Study Questions on a Binder for the Ribonuclease P Protein Component

An arginine in a surface loop, offering its positive charge to any partner, is the most distinctive feature of this site. It belongs to the protein component of ribonuclease P from an unclassified Candidatus Riflebacteria, a protein that helps the enzyme's RNA process precursor tRNA. The binder is a small helical protein of 93 residues. Both the structures and the binding effects described here come from models, so an experiment could disagree with them.

Target sequence: MSVGNPQDSGRATLRAHSEFQRVFKEGTRFFRDGLGFCVRKASGISFRFGLSVPRRFGNAVLRNRLRRRIKEVIRHSSVLPESAELVICVNRPCAQFTFASLQAVCEWAFARVTRMRVIEPVAA
Starting binder, the first baseline: SVELVEKKRPEVEELIELLEAGANEEVYDEVDDRVHGIVYLVAGGDDDIGESFFPVIMQLKVAPGSKNRKEEVAKALRRLKRHLRALKARLEA

Backbone model:
């Protein structure tokens, strides 16, 4: 798997279906530049992220390349949000993203997430 | 532009027809895929349209794994249909 720092973002991925569902059901949602973001903020959790890359937007090679590029953006970012689980949903052909465009939109999203309040999970 | 609107409208109409024909779990993967295509086609560079549909996209992804799967799938498809009809109306104006 990743050979990076054990505490780096590369180890902080969402893996189980139930983890994705929790973020999808509870998260605050926003969309920018062909990427959808779904964010669950809660006290006491570390930053974790997941990726959803629909097959319509590229073959397996292109989708995996995009996943690697997004992970690279996260790994090198100095502005990762805290206390958040974030799902990034791609809604644009994978080949249309550059590293620079991914970095710009992802760091914009991270700053937005950092400004969000922790929302209590208690149902009204 | 009128030309762009005329290219987008058939895709939206076809999906509405599929949903009205009783789309459910049997064609759910196709519906999910088509929504991504419509959002890409119609949004172009327009983040407002993408933002409008993203909650529907998320609901479509959550519904099949719910405890009340049948009910949640039906709710997601009804919501999608409403959003598509609103989008169709905007494209026709």
């Amino acid at each position: 798997m990743s050979v990076g720092n054990p505490q780096d973002s590369g180890r902080a991925t969402l893996r189980a279906h139930s983890e994705f569902q929790r973020v999808f059901k509870e998260g605050t949602r926003f969309f920018r530049d062909g990427l959808g973001f779904c964010v669950r903020k809660a006290s006491g959790i570390s930053f974790r992220f997941g990726l959803s890359v629909p097959r319509r937007f590229g073959n397996a090679v292109l989708r995996n390349r995009l996943r690697r590029r997004i992970k690279e953006v996260i790994r090198h970012s100095s502005v990762l949000p805290e206390s958040a689980e974030l799902v990034i949903c791609v809604n644009r052909p994978c080949a249309q993203f550059t590293f620079a465009s991914l970095q710009a939109v992802c760091e914009w999203a991270f700053a937005r997430v950092t400004r969000m309040r922790v929302i209590e999970p208690v149902a009204a | 532009s009128v030309e762009l609107v005329e290219k987008k409208r058939p895709e939206v109409e076809e999906l509405i027809e599929l949903l009205e024909a009783g789309a459910n779990e049997e064609v759910y993967d196709e519906v999910d895929d088509r929504v991504h295509g419509i959002v890409y086609l119609v949004a172009g560079g327009d983040d407002d349209i993408g933002e409008s549909f993203f909650p529907v996209i998320m609901q479509l992804k959550v519904a099949p794994g719910s405890k009340n799967r049948k009910e949640e799938v039906a709710k997601a498809l009804r919501r999608l249909k409403r959003h598509l009809r609103a989008l169709k109306a905007r494209l026709e104006a």

The loop arginine is the target's Arg56. In the starting model, Asp33 on the binder's helix 2 forms a salt bridge with it, while His36 and Tyr40 on the same helix reach the neighboring loops. Helix 3 lies along the target's strands and a nearby helix, with Phe54 set among Arg29, Phe31, Gly36, Phe37 and Cys89. Each variant below is compared with the baseline, the best design so far.

1. On helix 3 of the binder, Glu51 packs against the target's Phe30, and Lys61 only grazes Ser52. What happens with the mutations Glu51 to Trp and Lys61 to Gln?
Prediction: binding is far weaker, and the baseline stays. The model finds no dependable placement for this variant, so there are no new contacts to read. Perhaps the much larger Trp fits poorly beside Phe30, though the two mutations are not separated.

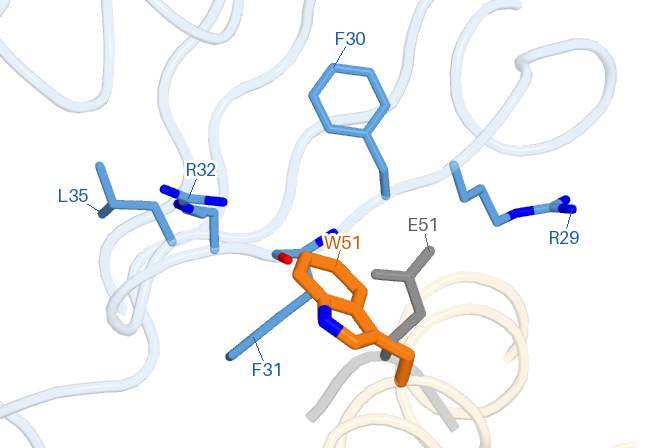
Close-up of Glu51 to Trp laid onto the baseline's pose, with the old side chain gray, the new one orange and target residues, including Phe30 and Phe31, blue. Dashes in these pictures mark polar contacts in a single prediction; a bond that most other predictions lack is treated as absent in the text.

2. Asp47 packs on the target's Arg32, and its side chain hydrogen-bonds to the backbone of Asp33, despite the like charge there. Phe54 fills the nonpolar patch around Phe37 and Cys89. What if Asp47 becomes Glu and Phe54 becomes His?
Prediction: the pair is expected to reduce affinity greatly, so the baseline is kept. The docked arrangement is no longer reliable. A likely contributor is His54, which is more polar than Phe and less suited to greasy surroundings, but Glu47 may share the blame.

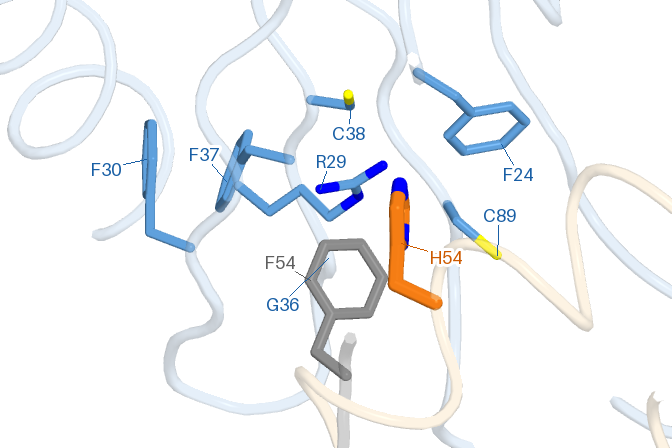
Close-up of Phe54 to His, with the target's Arg29, Phe37 and Cys89 among the residues drawn.

3. Tyr40 on helix 2 packs on the target's Phe57, Arg92 and Pro93 and hydrogen-bonds to Gln96. Val62 on helix 3 rests on Phe24. How does the binder fare with Tyr40 to Arg and Val62 to Asp?
Prediction: much weaker binding, with no trustworthy pose, and the baseline does not change. Both mutations put a charged side chain where the old one met a target phenylalanine, which may be costly. The effect cannot be divided between them.

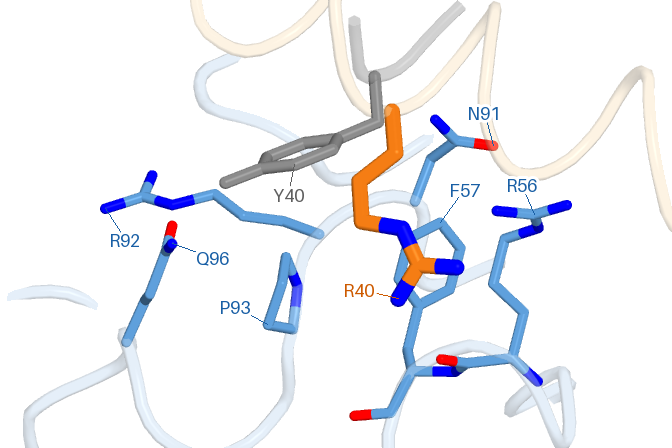
Close-up of Tyr40 to Arg laid onto the baseline's pose, with the target's Phe57, Arg92, Pro93 and Gln96 among the residues drawn.

4. Arg34 on helix 2 makes only slight contact with the target's Arg56, while Glu51 packs on Phe30. What do Arg34 to Glu and Glu51 to Ser do together?
Prediction: affinity is expected to fall sharply, and the baseline remains in place. Again the model cannot settle on how the variant sits. The shorter Ser51 probably reaches Phe30 less well, but that is only a partial explanation, and Glu34 is untested alone.

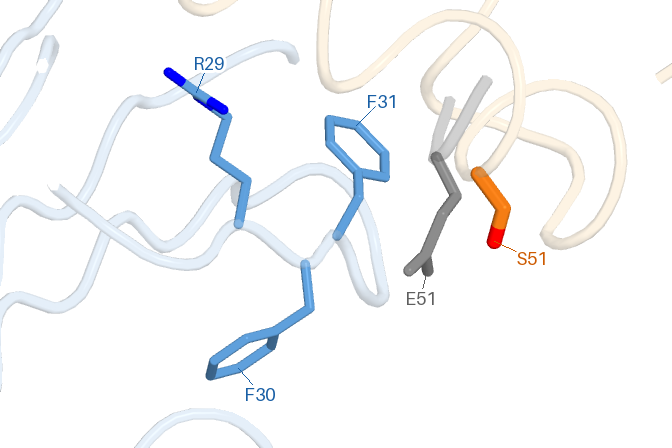
Close-up of Glu51 to Ser laid onto the baseline's pose, with the target's Arg29, Phe30 and Phe31 drawn.

5. His36 packs on the target's Pro54 and Phe57, and both its backbone and its side chain hydrogen-bond to Asn91. Val62 packs on Phe24. What follows from His36 to Tyr and Val62 to Ala?
Prediction: binding is far weaker, and this variant is set aside. No contacts can be assigned with confidence. One plausible reason is size: Tyr is bulkier than the His it replaces, and Ala offers Phe24 less surface than Val.

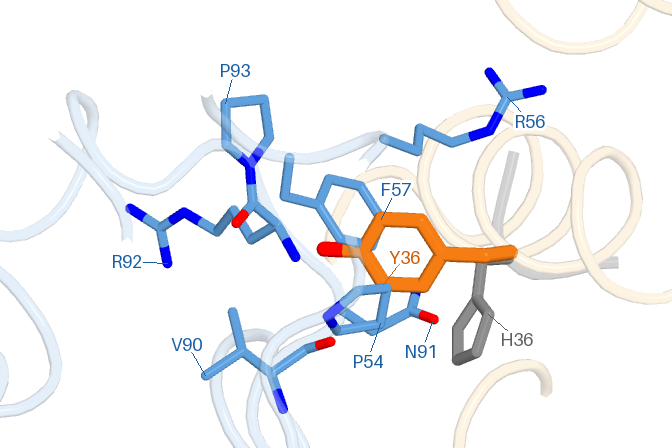
Close-up of His36 to Tyr laid onto the baseline's pose, with the target's Pro54, Phe57 and Asn91 among the residues drawn.

6. Asp29 on helix 2 and Ala86 on helix 4 have no steady contact with the target. What changes with Asp29 to Lys and Ala86 to Ile?
Prediction: binding is far stronger, and this variant becomes the baseline. Yet the contacts do not explain the gain. Lys29 lies near Arg55, a like charge, and Ile86 still touches nothing steadily. Hydrogen bonds from Asp33 to Arg56 and from His36 to Asn91 even disappear from the model. Which mutation matters more is unknown.

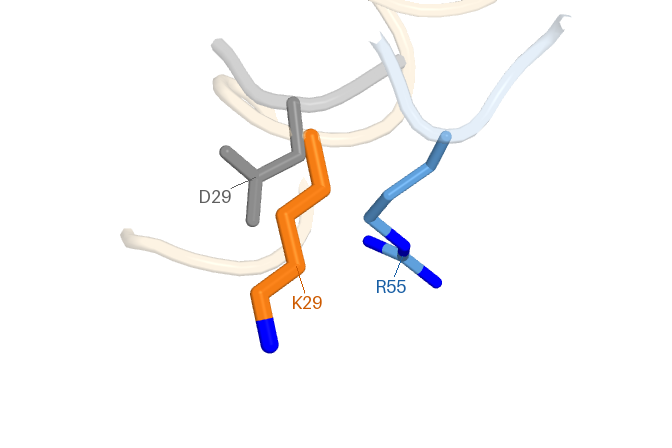
Close-up of Asp29 to Lys, the old binder laid onto the new pose, with the target's Arg55 drawn.

7. In the new baseline, Asp33 keeps its salt bridge with the target's Arg56, and Glu51 packs on both Phe30 and Phe31. What if Asp33 becomes Glu and Glu51 becomes Lys?
Prediction: the variant is expected to bind much more weakly, and the baseline holds. It has no dependable pose. Glu33 keeps the negative charge but is longer, so the close fit to Arg56 may suffer. The reversed charge at position 51 is a second possible cause.

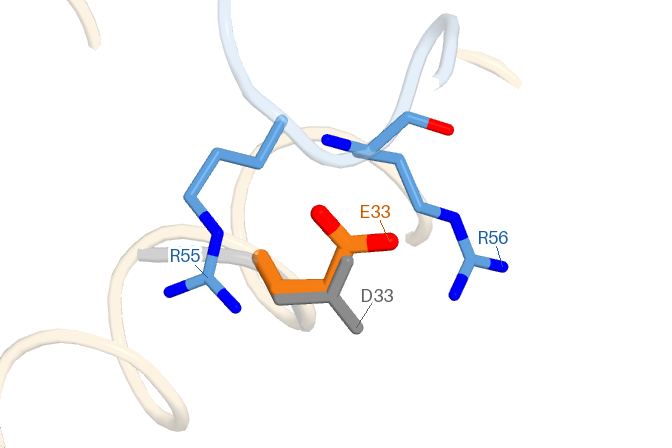
Close-up of Asp33 to Glu laid onto the baseline's pose, with the target's Arg55 and Arg56 drawn.

8. Glu51 packs on the target's Phe30 and Phe31, and Ile57, also on helix 3, lightly touches Cys89 and Asn91. What is the effect of Glu51 to Arg with Ile57 to Leu?
Prediction: affinity is essentially unchanged, so the baseline is not replaced. Arg51 still packs on Phe31 but no longer on Phe30, while Leu57 now packs on Asn91. The small loss and small gain may roughly cancel. A positive charge at position 51 is evidently tolerated in this pairing.

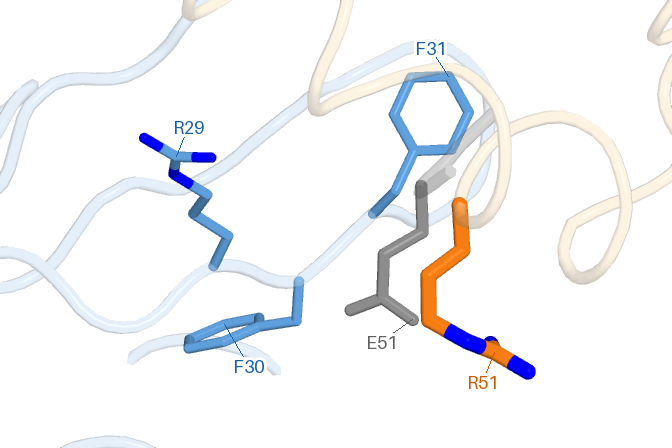
Close-up of Glu51 to Arg, with the target's Arg29, Phe30 and Phe31 drawn.

9. Pro55 packs on the target's Arg29, and its near neighbor Ile57 brushes Cys89 and Asn91. What do Pro55 to Ala and Ile57 to Pro do?
Prediction: binding drops by a large margin, and the baseline stands. The pose is lost as well. Proline tends to disrupt a helix when placed within it, so Pro57 may disturb helix 3 itself. The loss of Pro55 could also contribute.

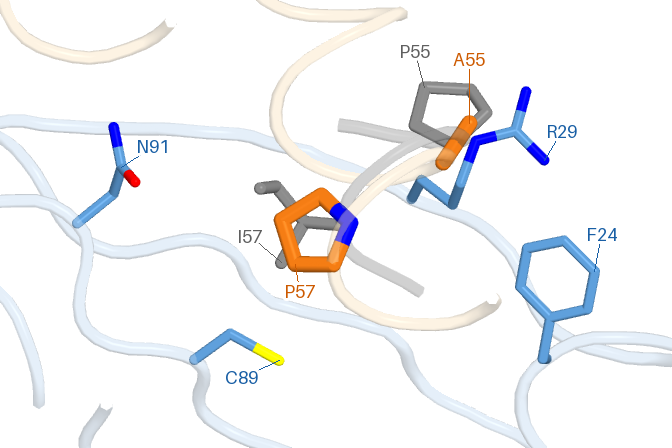
Close-up of Ile57 to Pro and Pro55 to Ala laid onto the baseline's pose, with the target's Phe24, Arg29, Cys89 and Asn91 drawn.

10. Glu51 packs on the target's Phe30 and Phe31, and Gly65, farther along helix 3, barely meets His17. What comes of Glu51 to Gln and Gly65 to Asn?
Prediction: much weaker binding, even though new contacts form, and the baseline is retained. The Gln51 side chain hydrogen-bonds to the backbone of Phe31, and Asn65 packs on and hydrogen-bonds to Gln21. Meanwhile Asp47 loses its packing on Arg32, which may be part of the cost. More hydrogen bonds do not guarantee a better prediction.

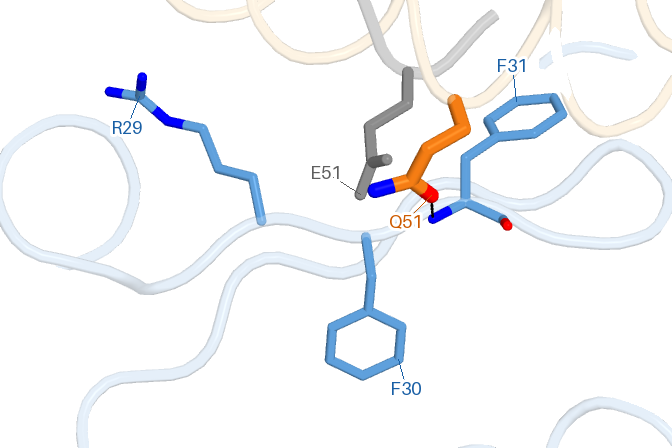
Close-up of Glu51 to Gln, with the target's Arg29, Phe30 and Phe31 drawn.

11. Asp47 packs on the target's Phe31 and Arg32, and its side chain hydrogen-bonds to the backbone of Asp33. Gly50 slightly touches Phe31. How do Asp47 to Val and Gly50 to Asp affect the binder?
Prediction: the two are expected to reduce affinity strongly, leaving the baseline as it was. The model gives no reliable interface. Val47 can neither make that side-chain hydrogen bond nor offer a negative charge near Arg32, a likely loss, though Asp50 may also do harm.

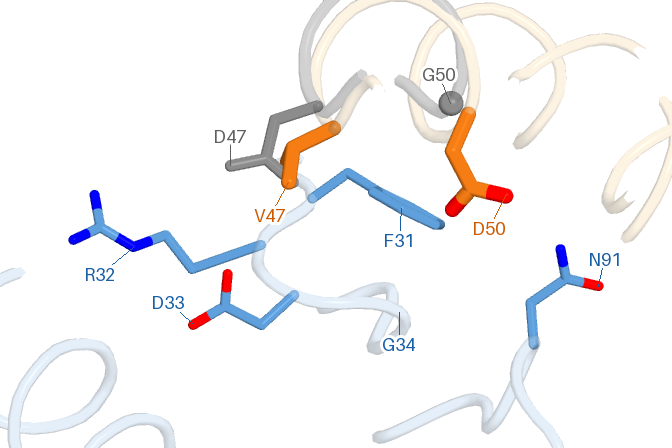
Close-up of Asp47 to Val and Gly50 to Asp laid onto the baseline's pose, with the target's Phe31, Arg32 and Asp33 among the residues drawn.

12. With the same contacts at Asp47, and Ile57 still only lightly touching Cys89 and Asn91, what happens with Asp47 to Ser and Ile57 to Leu?
Prediction: binding is again far weaker, without a credible pose, and the baseline carries on. Leu57 was tolerated beside Arg51 in variant 8, so suspicion falls on Ser47. Ser is polar but shorter and uncharged, which may leave Arg32 poorly matched.

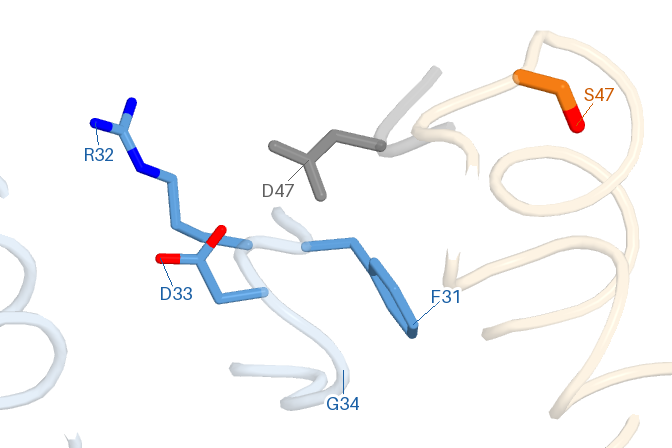
Close-up of Asp47 to Ser laid onto the baseline's pose, with the target's Phe31, Arg32 and Asp33 among the residues drawn.

13. Gly37 on helix 2 just touches the target's Arg56, and Val62 now packs on Gln21. What is the result of Gly37 to Asn and Val62 to Thr?
Prediction: affinity is expected to be far lower, and the baseline survives. No placement is dependable. Thr is close to Val in size but more polar, which may suit this spot less well. Asn37 also adds a side chain where there was none, so the cause remains open.

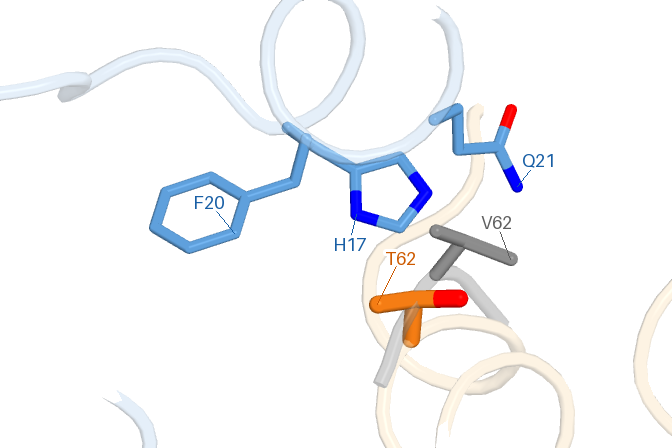
Close-up of Val62 to Thr, with the target's His17, Phe20 and Gln21 drawn.

14. Met58 on helix 3 packs on the target's Phe24 and Cys38, and Lys61 packs on Phe20 and Ser52. What do Met58 to Gln and Lys61 to Arg bring?
Prediction: a large loss of binding, with the baseline unchanged. The model no longer docks the binder with confidence. Gln is polar where Met met the nonpolar Phe24, a probable penalty. Arg61 keeps the positive charge, but its own effect is not isolated.

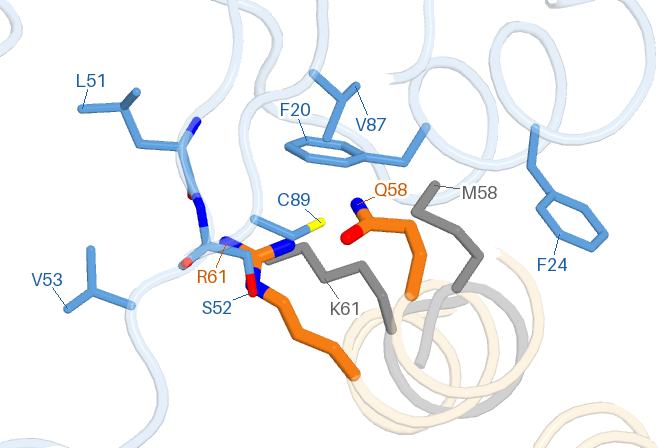
Close-up of Lys61 to Arg and Met58 to Gln laid onto the baseline's pose, with the target's Phe20, Phe24 and Ser52 among the residues drawn.

15. Phe54 packs on the target's Arg29, Gly36, Phe37 and Cys89, and Met58 on Phe24 and Cys38. What if Phe54 becomes Glu and Met58 becomes Gln?
Prediction: binding is much weaker, and the baseline stays put. The interface cannot be modelled reliably. Both mutations trade a nonpolar side chain for a charged or polar one against a largely nonpolar surface, which plausibly accounts for the drop, though not for each one's share.

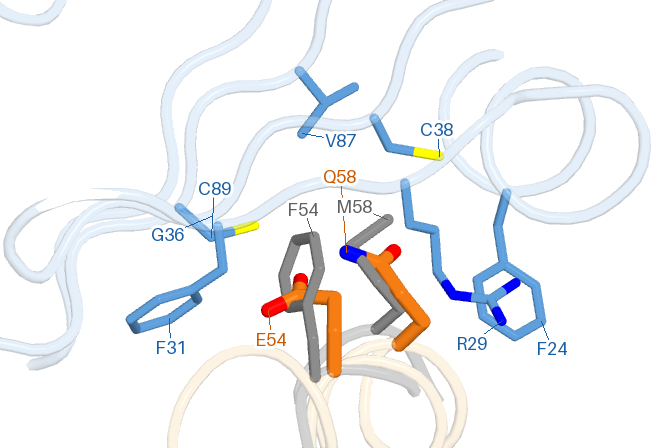
Close-up of Phe54 to Glu and Met58 to Gln laid onto the baseline's pose, with the target's Phe24, Arg29, Cys38 and Cys89 among the residues drawn.

16. Arg34 has no steady contact with the target in the baseline, and Met58 packs on Phe24 and Cys38. What is the effect of Arg34 to Ile and Met58 to Val?
Prediction: binding is stronger, a plain gain, and this variant becomes the baseline. Val58 packs on Phe24, Arg29 and Cys38, and nearby Phe54 also gains contact with Cys38. Val keeps the position nonpolar, which probably helps. Ile34 still has no steady contact, so any part it plays is not visible at the interface.

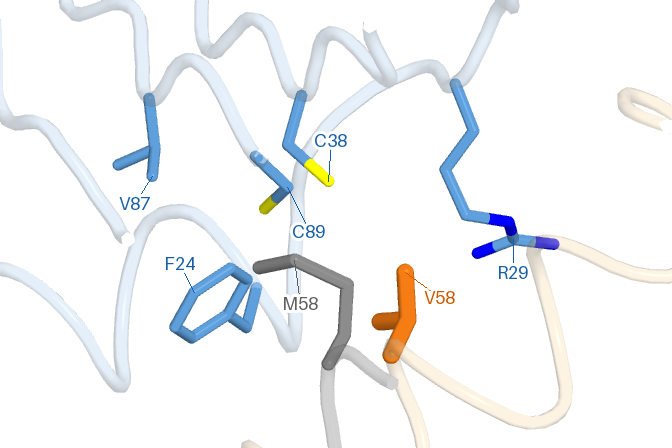
Close-up of Met58 to Val, with the target's Phe24, Arg29 and Cys38 among the residues drawn.

The last variant is the best overall. It carries Asp29 to Lys, Arg34 to Ile, Met58 to Val and Ala86 to Ile, and its predicted binding is far stronger than the starting design's.

Final binder: SVELVEKKRPEVEELIELLEAGANEEVYKEVDDIVHGIVYLVAGGDDDIGESFFPVIVQLKVAPGSKNRKEEVAKALRRLKRHLRILKARLEA

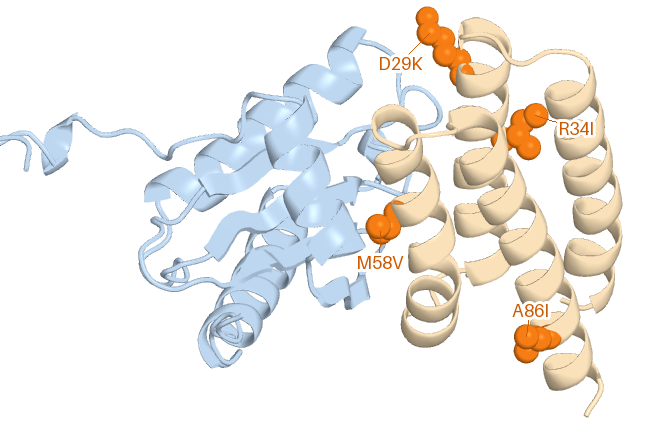
The whole final complex, with the target pale blue, the binder pale orange and the side chains that differ from the start shown as orange spheres.

What does this target want from a binder? On helix 2, the predictions favor a negative Asp33 to pair with the target's Arg56, His36 against Pro54 and Phe57, and an aromatic Tyr40 against Phe57, Arg92 and Pro93. Each was changed only once, alongside another mutation, so these are cautious lessons.

On helix 3, Asp47 has the most consistent support: Glu, Ser and Val there all came with far weaker predicted binding. Phe54 should stay large and nonpolar, since variants with His or Glu fared badly. Position 58 favors a nonpolar side chain: Val appeared in a better variant, Gln in two much worse ones. Val62 also looks worth keeping, as Asp, Ala and Thr all accompanied large losses, always with a partner mutation. Position 51 is less clear: Arg was tolerated, while Trp, Ser, Lys and Gln appeared only in poor variants.

The predictions advise against polar or charged groups facing the Phe24 and Phe37 region, and against a new proline at position 57. They also warn against judging by contacts alone, because the large gain from Lys29 and Ile86 together has no visible explanation at the interface.